The target is an RNA polymerase sigma factor 70 region 4 type 2 domain-containing protein from Alphaproteobacteria.

Target sequence: MTASSAADGPIGNEGGCGDPADPPCDFDDAELEAILREFIGTLIGLLQPHCAEVVWRAEILDQTPPEIAQEMKLSERTVTERLRAGRSALLHLVMMTLQPPSEA

Starting binder: PPFFFNPSNLPRLIGNIIIIRYILHSPNKKKLKRLIRRFFRRAIADNAGTADAEEFEELLEELLEIIDQQ

Folding the sequences together gives this model.
Amino acid sequence: MTASSAADGPIGNEGGCGDPADPPCDFDDAELEAILREFIGTLIGLLQPHCAEVVWRAEILDQTPPEIAQEMKLSERTVTERLRAGRSALLHLVMMTLQPPSEA
Amino acid sequence: PPFFFNPSNLPRLIGNIIIIRYILHSPNKKKLKRLIRRFFRRAIADNAGTADAEEFEELLEELLEIIDQQ
Repeated sequence: MTASSAADGPIGNEGGCGDPADPPCDFDDAELEAILREFIGTLIGLLQPHCAEVVWRAEILDQTPPEIAQEMKLSERTVTERLRAGRSALLHLVMMTLQPPSEA
Repeated sequence: PPFFFNPSNLPRLIGNIIIIRYILHSPNKKKLKRLIRRFFRRAIADNAGTADAEEFEELLEELLEIIDQQ
């Protein structure tokens, strides 16, 4: 194992921390992001298997559609189609768990 | 498929829902909303210029309204 890059300055979106009306936060940005990823990650497991794997690779592993297509031996069109369906299903799951006020 | 009703995931999911709902009723709510919008921004960008992008934007706005009304 060779030493790789030493790029250790992650560039977060800092625009949200400038709001003067923000009350003191119980969690910092990294903690909130980890909590959200953990929540989303457990919901991804409830998706249909073909969608779950593609969505997991895209959202949790940060793979691009071409990378996913190569690893799963699927066309990019199939990956894109499964991502669209899976992301839609994921959004609906999030709404259901947070008690949507309109309709299911 | 075993992913539809995987019992090993249920306790973790319940705990995660409790934590998220705690944050929604706390001062961190505004920041959580921003993170949720950012998380789904890729779905919108991947479908840019199509009706699917508009659909994702509508779903996301509906979700953010649900959060605001809680």

Every structure and every change in binding described here is a computational prediction, not a measurement.

Q: What happens when the starting binder takes N16L in its first helix and A43E in its second?

A: The pair is predicted to destabilize the complex. Leucine still lies against target E38 and F39, but cannot make asparagine's hydrogen bonds to target T42 and the E38 backbone. E43 gains a salt bridge with target R87 while binder D46 loses its own, so one acid merely replaces another. The missing hydrogen bonds may be the cost, and the starting design remains the baseline.

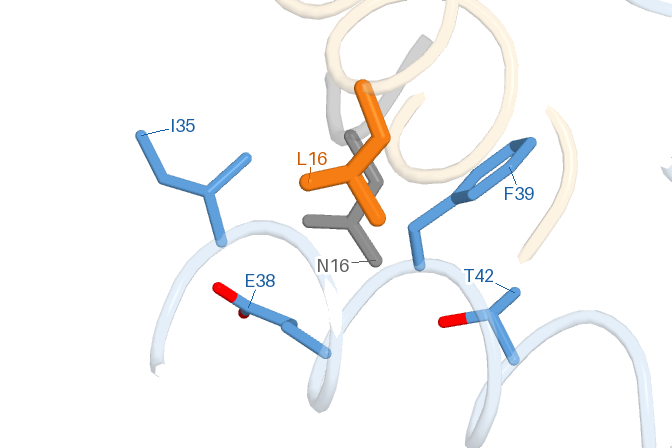
N16L is shown with the old side chain in gray, the new one in orange and target I35, E38, F39 and T42 in blue. Each close-up shows one of several predicted models, with close polar atoms joined by dashes; the text follows the consensus of the predictions, so the two can differ.

Q: How does the design fare with Y22F in the first helix and F56D in the third?

A: Predicted stability is about the same, so the baseline stays. Without its hydroxyl, residue 22 loses the hydrogen bond to target D26, and it also leaves F27. Binder F56 rests against target R84, R87, S88 and L91, whereas aspartate only grazes S88 and L91. The contacts do not explain why these losses cost so little.

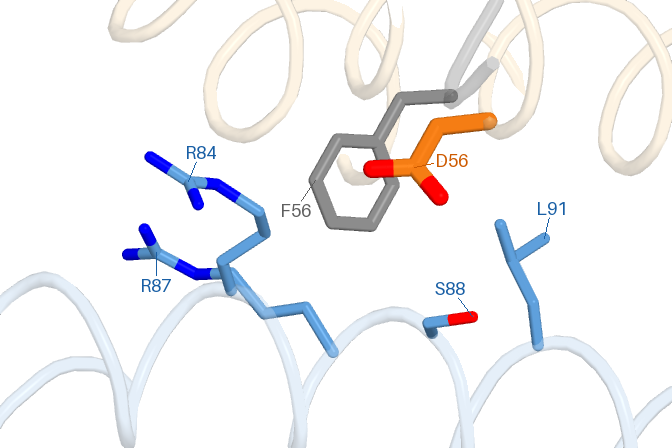
F56D is shown with target R84, R87, S88 and L91.

Q: What about L32P and R42D, both in the second helix?

A: This design is predicted to destabilize the complex severely and is dropped. Binder R42 forms salt bridges with target E59 and D62 and a hydrogen bond to the A58 backbone. Aspartate keeps none of these and may be repelled by the acids. Residue 32 has little target contact either way, but proline lacks the backbone NH that a helix relies on. Either change could be responsible.

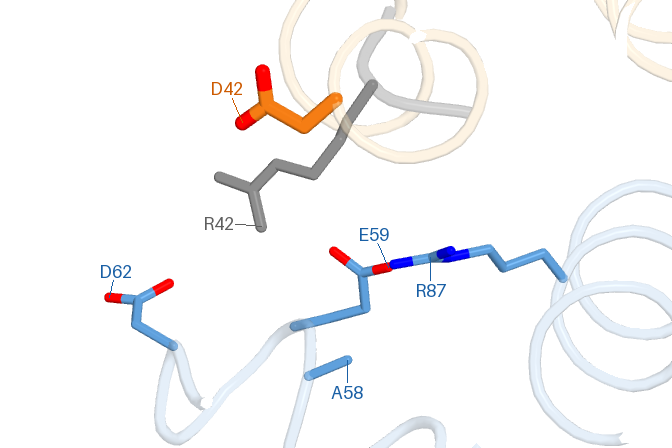
R42D is shown with target A58, E59, D62 and R87.

Q: Suppose we make R42F, with Q70H at the binder's C-terminus?

A: The complex is predicted to be about as stable as the baseline, which stands. F42 has no lasting target contact, while H70 hydrogen-bonds to the backbone of target L98 and leans on P100, where glutamine only brushed L98 and Q99. That gain may offset the loss, or the arginine may matter less than its contacts suggest.

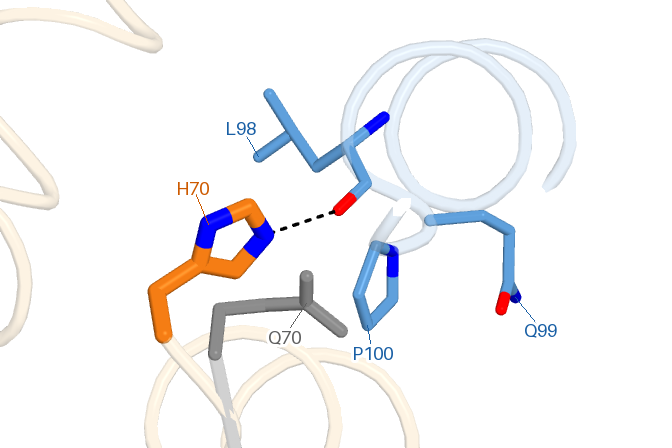
Q70H is shown with target L98, Q99 and P100.

Q: What follows from F4Y in the N-terminal loop and E62Y in the third helix?

A: A large destabilization of the complex is predicted, and neither change is kept. In the baseline, binder F4 has no consistent partner and E62 lies against target M95. The variant cannot be placed reliably on the target, so there are no new contacts to explain the result.

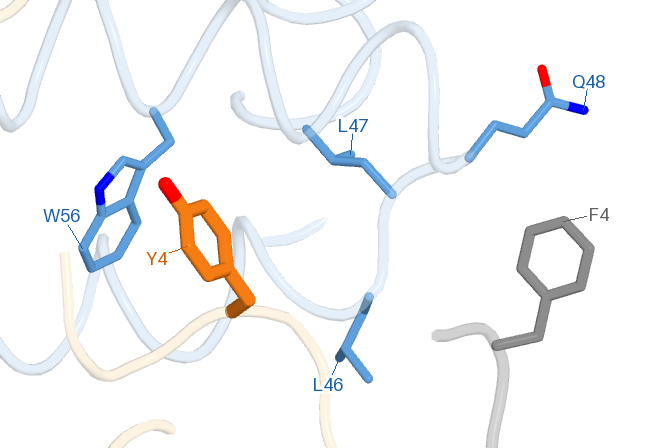
F4Y is shown on the baseline's pose, with target L46, L47, Q48 and W56.

Q: Where do L35V in the second helix and D52A in the third leave us?

A: Predicted stability hardly moves, and the baseline holds. Valine keeps leucine's contacts with target L32 and E33 and adds D29, although binder K31 loses its salt bridge to D29. Alanine still touches target R84 but cannot pair with its charge, which suggests that the D52 salt bridge is dispensable.

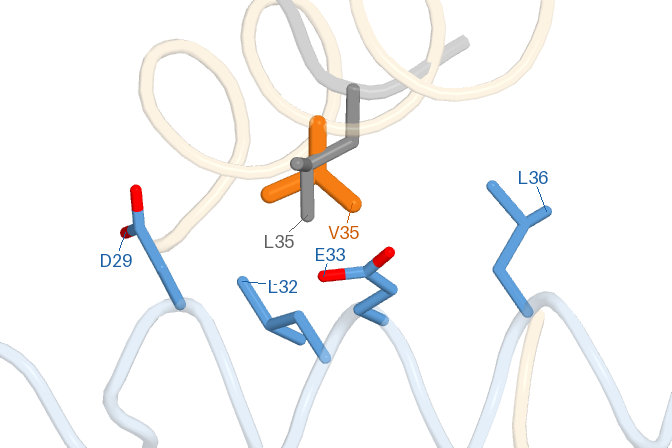
L35V is shown with target D29, L32, E33 and L36.

Q: And if D52A comes with L32F in the second helix?

A: Together they are predicted to stabilize the complex. The binder's leucine only skims target L36, whereas the larger phenylalanine settles against both L32 and L36 of the target. A52 again touches target R84 without a salt bridge. Since D52A brought no gain alongside L35V, fuller coverage of these greasy leucines is the likelier cause, though L32F is not tested alone. This design becomes the baseline.

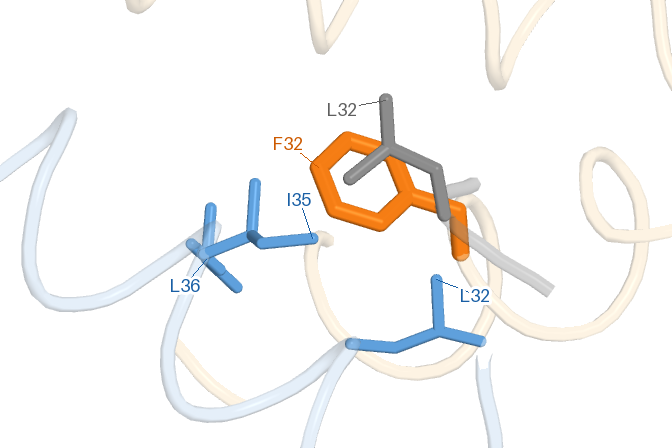
L32F is shown with target L32, I35 and L36.

Q: What do E62Y and I66L do in the third helix?

A: They are predicted to destabilize the complex and are left behind. Tyrosine meets target M95, as glutamate does. Binder I66 sits against target M95 and Q99, but leucine loses M95 and only brushes Q99 and P100, and binder I67 comes away from target L98. This end of the helix may fit less snugly, though the tyrosine could also contribute.

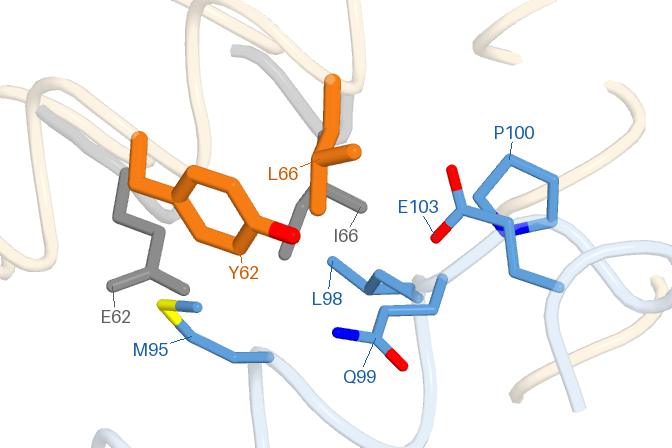
I66L and E62Y are shown with target M95, L98, Q99, P100 and E103.

Q: How does the complex respond to Y22H and E62M?

A: No real shift in stability is predicted, so the baseline is unchanged. Histidine gives up the hydrogen bond to target D26 and scarcely reaches F27, while methionine makes only light contact with target M95. The bond to D26 again looks optional, and position 62 appears to accept a flexible, nonaromatic replacement.

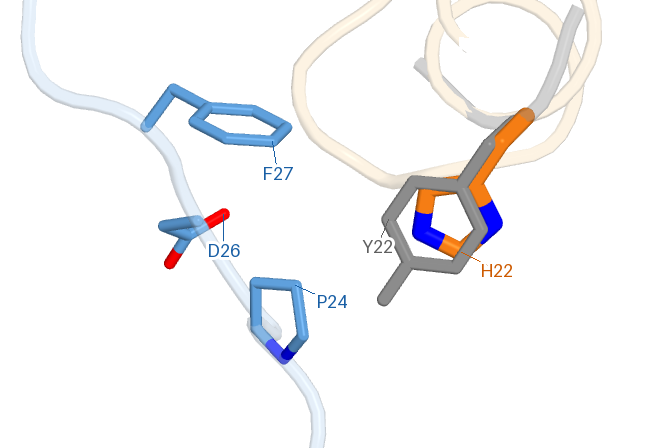
Y22H is shown with target P24, D26 and F27.

Q: What comes of N47S in the second helix and I66V in the third?

A: The prediction is a destabilized complex, and we keep the baseline. Serine loses asparagine's faint contact with target R84. Valine, one carbon shorter than isoleucine, retains target Q99 but not M95, which binder L59 also leaves. Both replacements of I66 lose M95 and fare worse, hinting that isoleucine's shape suits this spot.

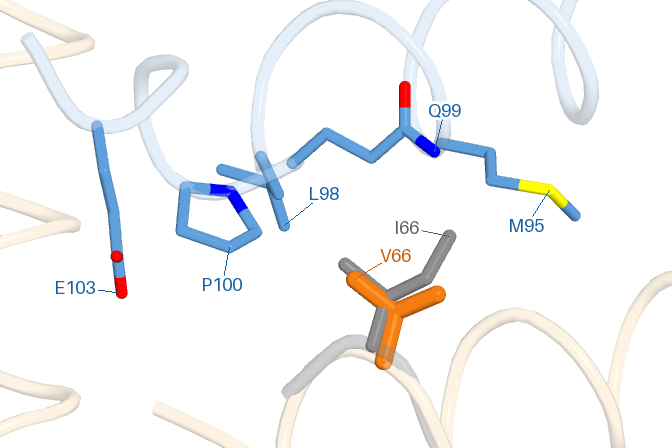
I66V is shown with target M95, L98, Q99, P100 and E103.

Q: What is the effect of F3I in the N-terminal loop and I67L in the third helix?

A: The design is predicted to match the baseline in stability and does not replace it. Binder F3 covers target A52, E53 and W56, and isoleucine keeps A52 and W56. L67 touches target L98 just as I67 does. These hydrophobic swaps preserve most of the packing, which probably explains the even result.

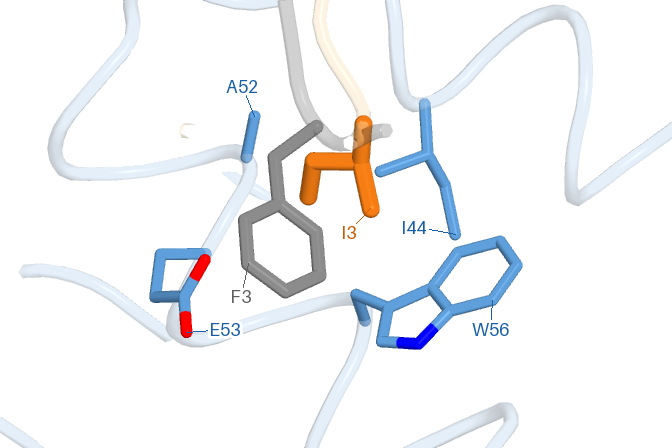
F3I is shown with target I44, A52, E53 and W56.

Q: What if we make F5S in that loop, together with R42T?

A: Predicted stability stays level, and the baseline carries on. Binder F5 lies against target L46 and shares a backbone hydrogen bond with G45. With serine both disappear, and binder F3 lets go too. Threonine loses arginine's bonds to target A58, E59 and D62 and only grazes R87. Neither the loop nor R42 seems essential.

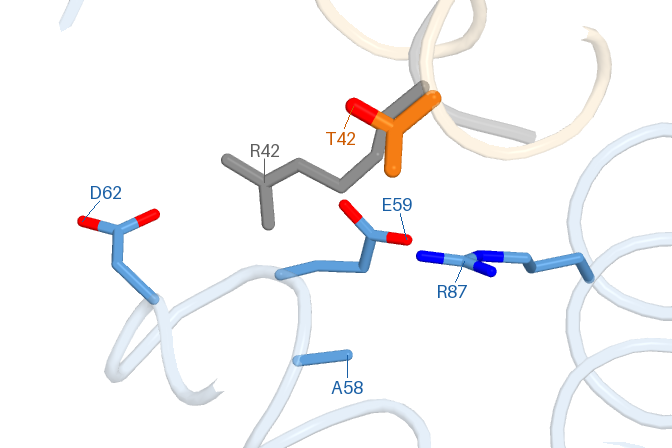
R42T is shown with target A58, E59, D62 and R87.

Q: How do I36T and F39Y play out in the second helix?

A: The complex is predicted to be neither stabilized nor destabilized appreciably, so the baseline remains. The smaller, polar threonine largely withdraws from target L36. Binder Y39 keeps target I40, trades L90 for L36 and hydrogen-bonds to E59, which loses its salt bridge with binder R42. Gains and losses may simply cancel.

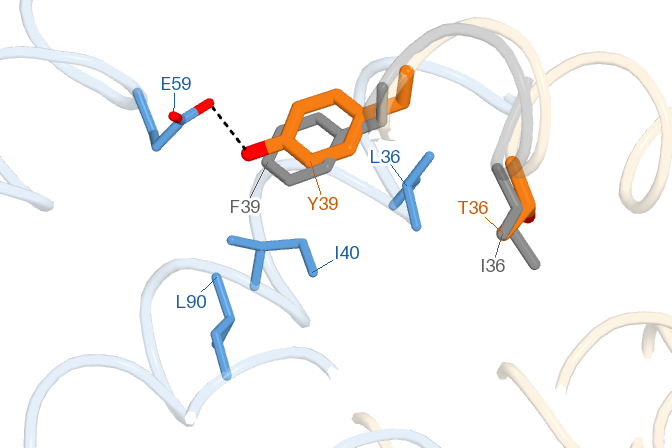
F39Y and I36T are shown with target L36, I40, E59 and L90.

Q: What about I20V in the first helix with I36V in the second?

A: This pair is predicted to stabilize the complex and gives us a new baseline. Each valine keeps its isoleucine's partner, target F39 for V20 and target L36 for V36. Binder N16 gains hydrogen bonds to the side chain and backbone of target E38, and binder L24 regains target L98, although binder L13 and I67 lose contacts. Smaller side chains may let the helices seat better, with valine preserving hydrophobic contact that threonine gave up. Neither change can be credited alone.

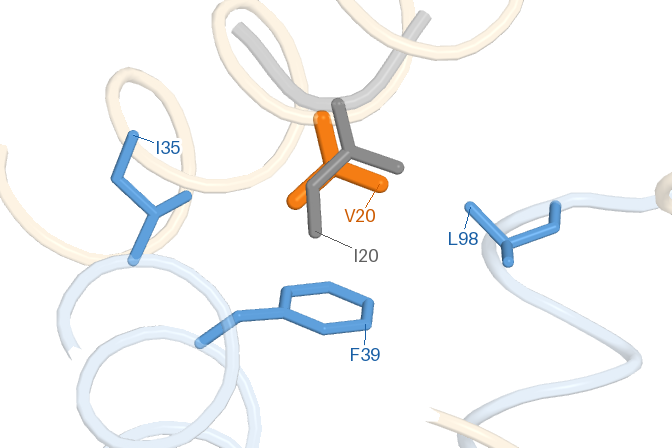
I20V is shown with target I35, F39 and L98.

Q: What happens with D46S in the second helix and L59N in the third?

A: Little difference in stability is predicted, and the baseline is retained. Serine forfeits the salt bridge to target R87. Binder L59 spans target L91, H92 and M95, while asparagine reaches only L91. Binder L60 and L63 now also contact L91, which may compensate.

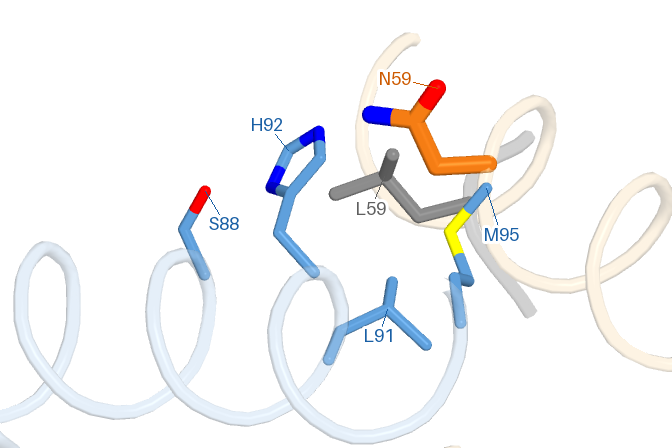
L59N is shown with target S88, L91, H92 and M95.

Q: Where does F3N in the loop, paired with N47T, take the design?

A: It is predicted to leave the complex about equally stable, so neither change is adopted. N3 abandons target A52, E53 and W56, and T47 lacks the hydrogen bond that N47 now makes to target R84. The loop again seems expendable. Tolerating the loss of N47 here also points toward I66V as the earlier liability.

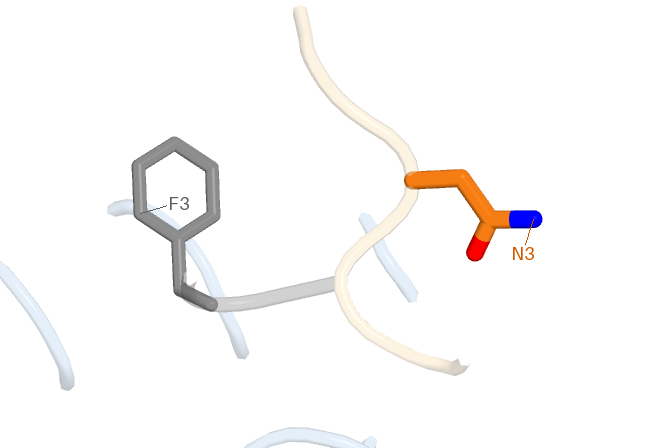
F3N is shown with the previous binder laid onto the new pose and no target residue near enough to draw.

Q: What do F40L in the second helix and E62W in the third bring?

A: They are predicted to destabilize the complex sharply and are discarded. Binder F40 bridges target I40, L90 and L91, but the smaller leucine reaches only L91, perhaps leaving a hydrophobic gap. Tryptophan touches target M95, as glutamate does. Every design with an aromatic residue at 62 fares worse, so the blame may be shared.

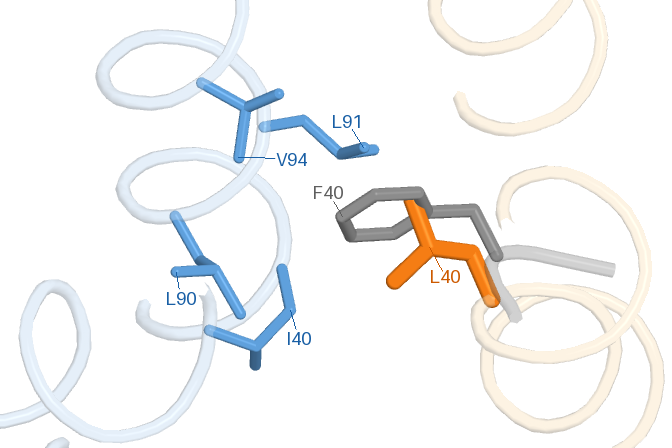
F40L is shown with target I40, L90, L91 and V94.

The best design overall carries I20V, L32F, I36V and D52A: PPFFFNPSNLPRLIGNIIIVRYILHSPNKKKFKRLVRRFFRRAIADNAGTAAAEEFEELLEELLEIIDQQ

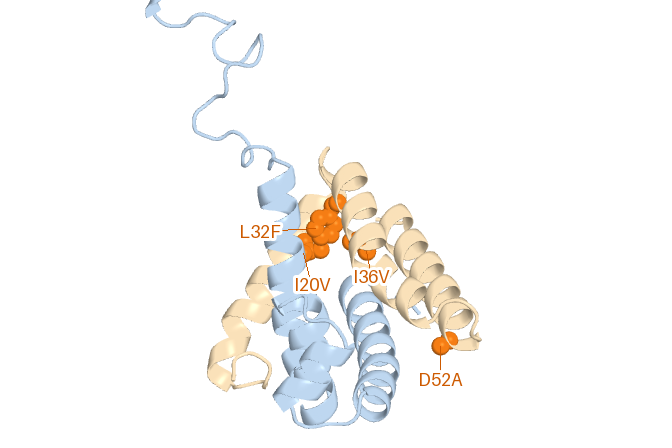
The final complex is shown with the target in pale blue, the binder in pale orange and the side chains that differ from the start as orange spheres.

What does this target want from a binder? The predictions favor well-fitted hydrophobic side chains against its helices: phenylalanine at binder position 32 beside target L36, phenylalanine at 40 across target I40, L90 and L91, and isoleucine at 66 against target M95. Compact valines suit binder positions 20 and 36, facing target F39 and L36, and asparagine at 16 supplies hydrogen bonds to target E38 and T42. Because the changes come in pairs, each preference is an inference.

The predictions are more forgiving of changes to binder F3, F5 and Y22, and of losing the salt bridges from R42, D46 and D52. They argue against a shorter side chain at 40, leucine at 16, leucine or valine at 66, aromatic rings at 62, and the combination of proline at 32 with an acid at 42 facing target E59 and D62.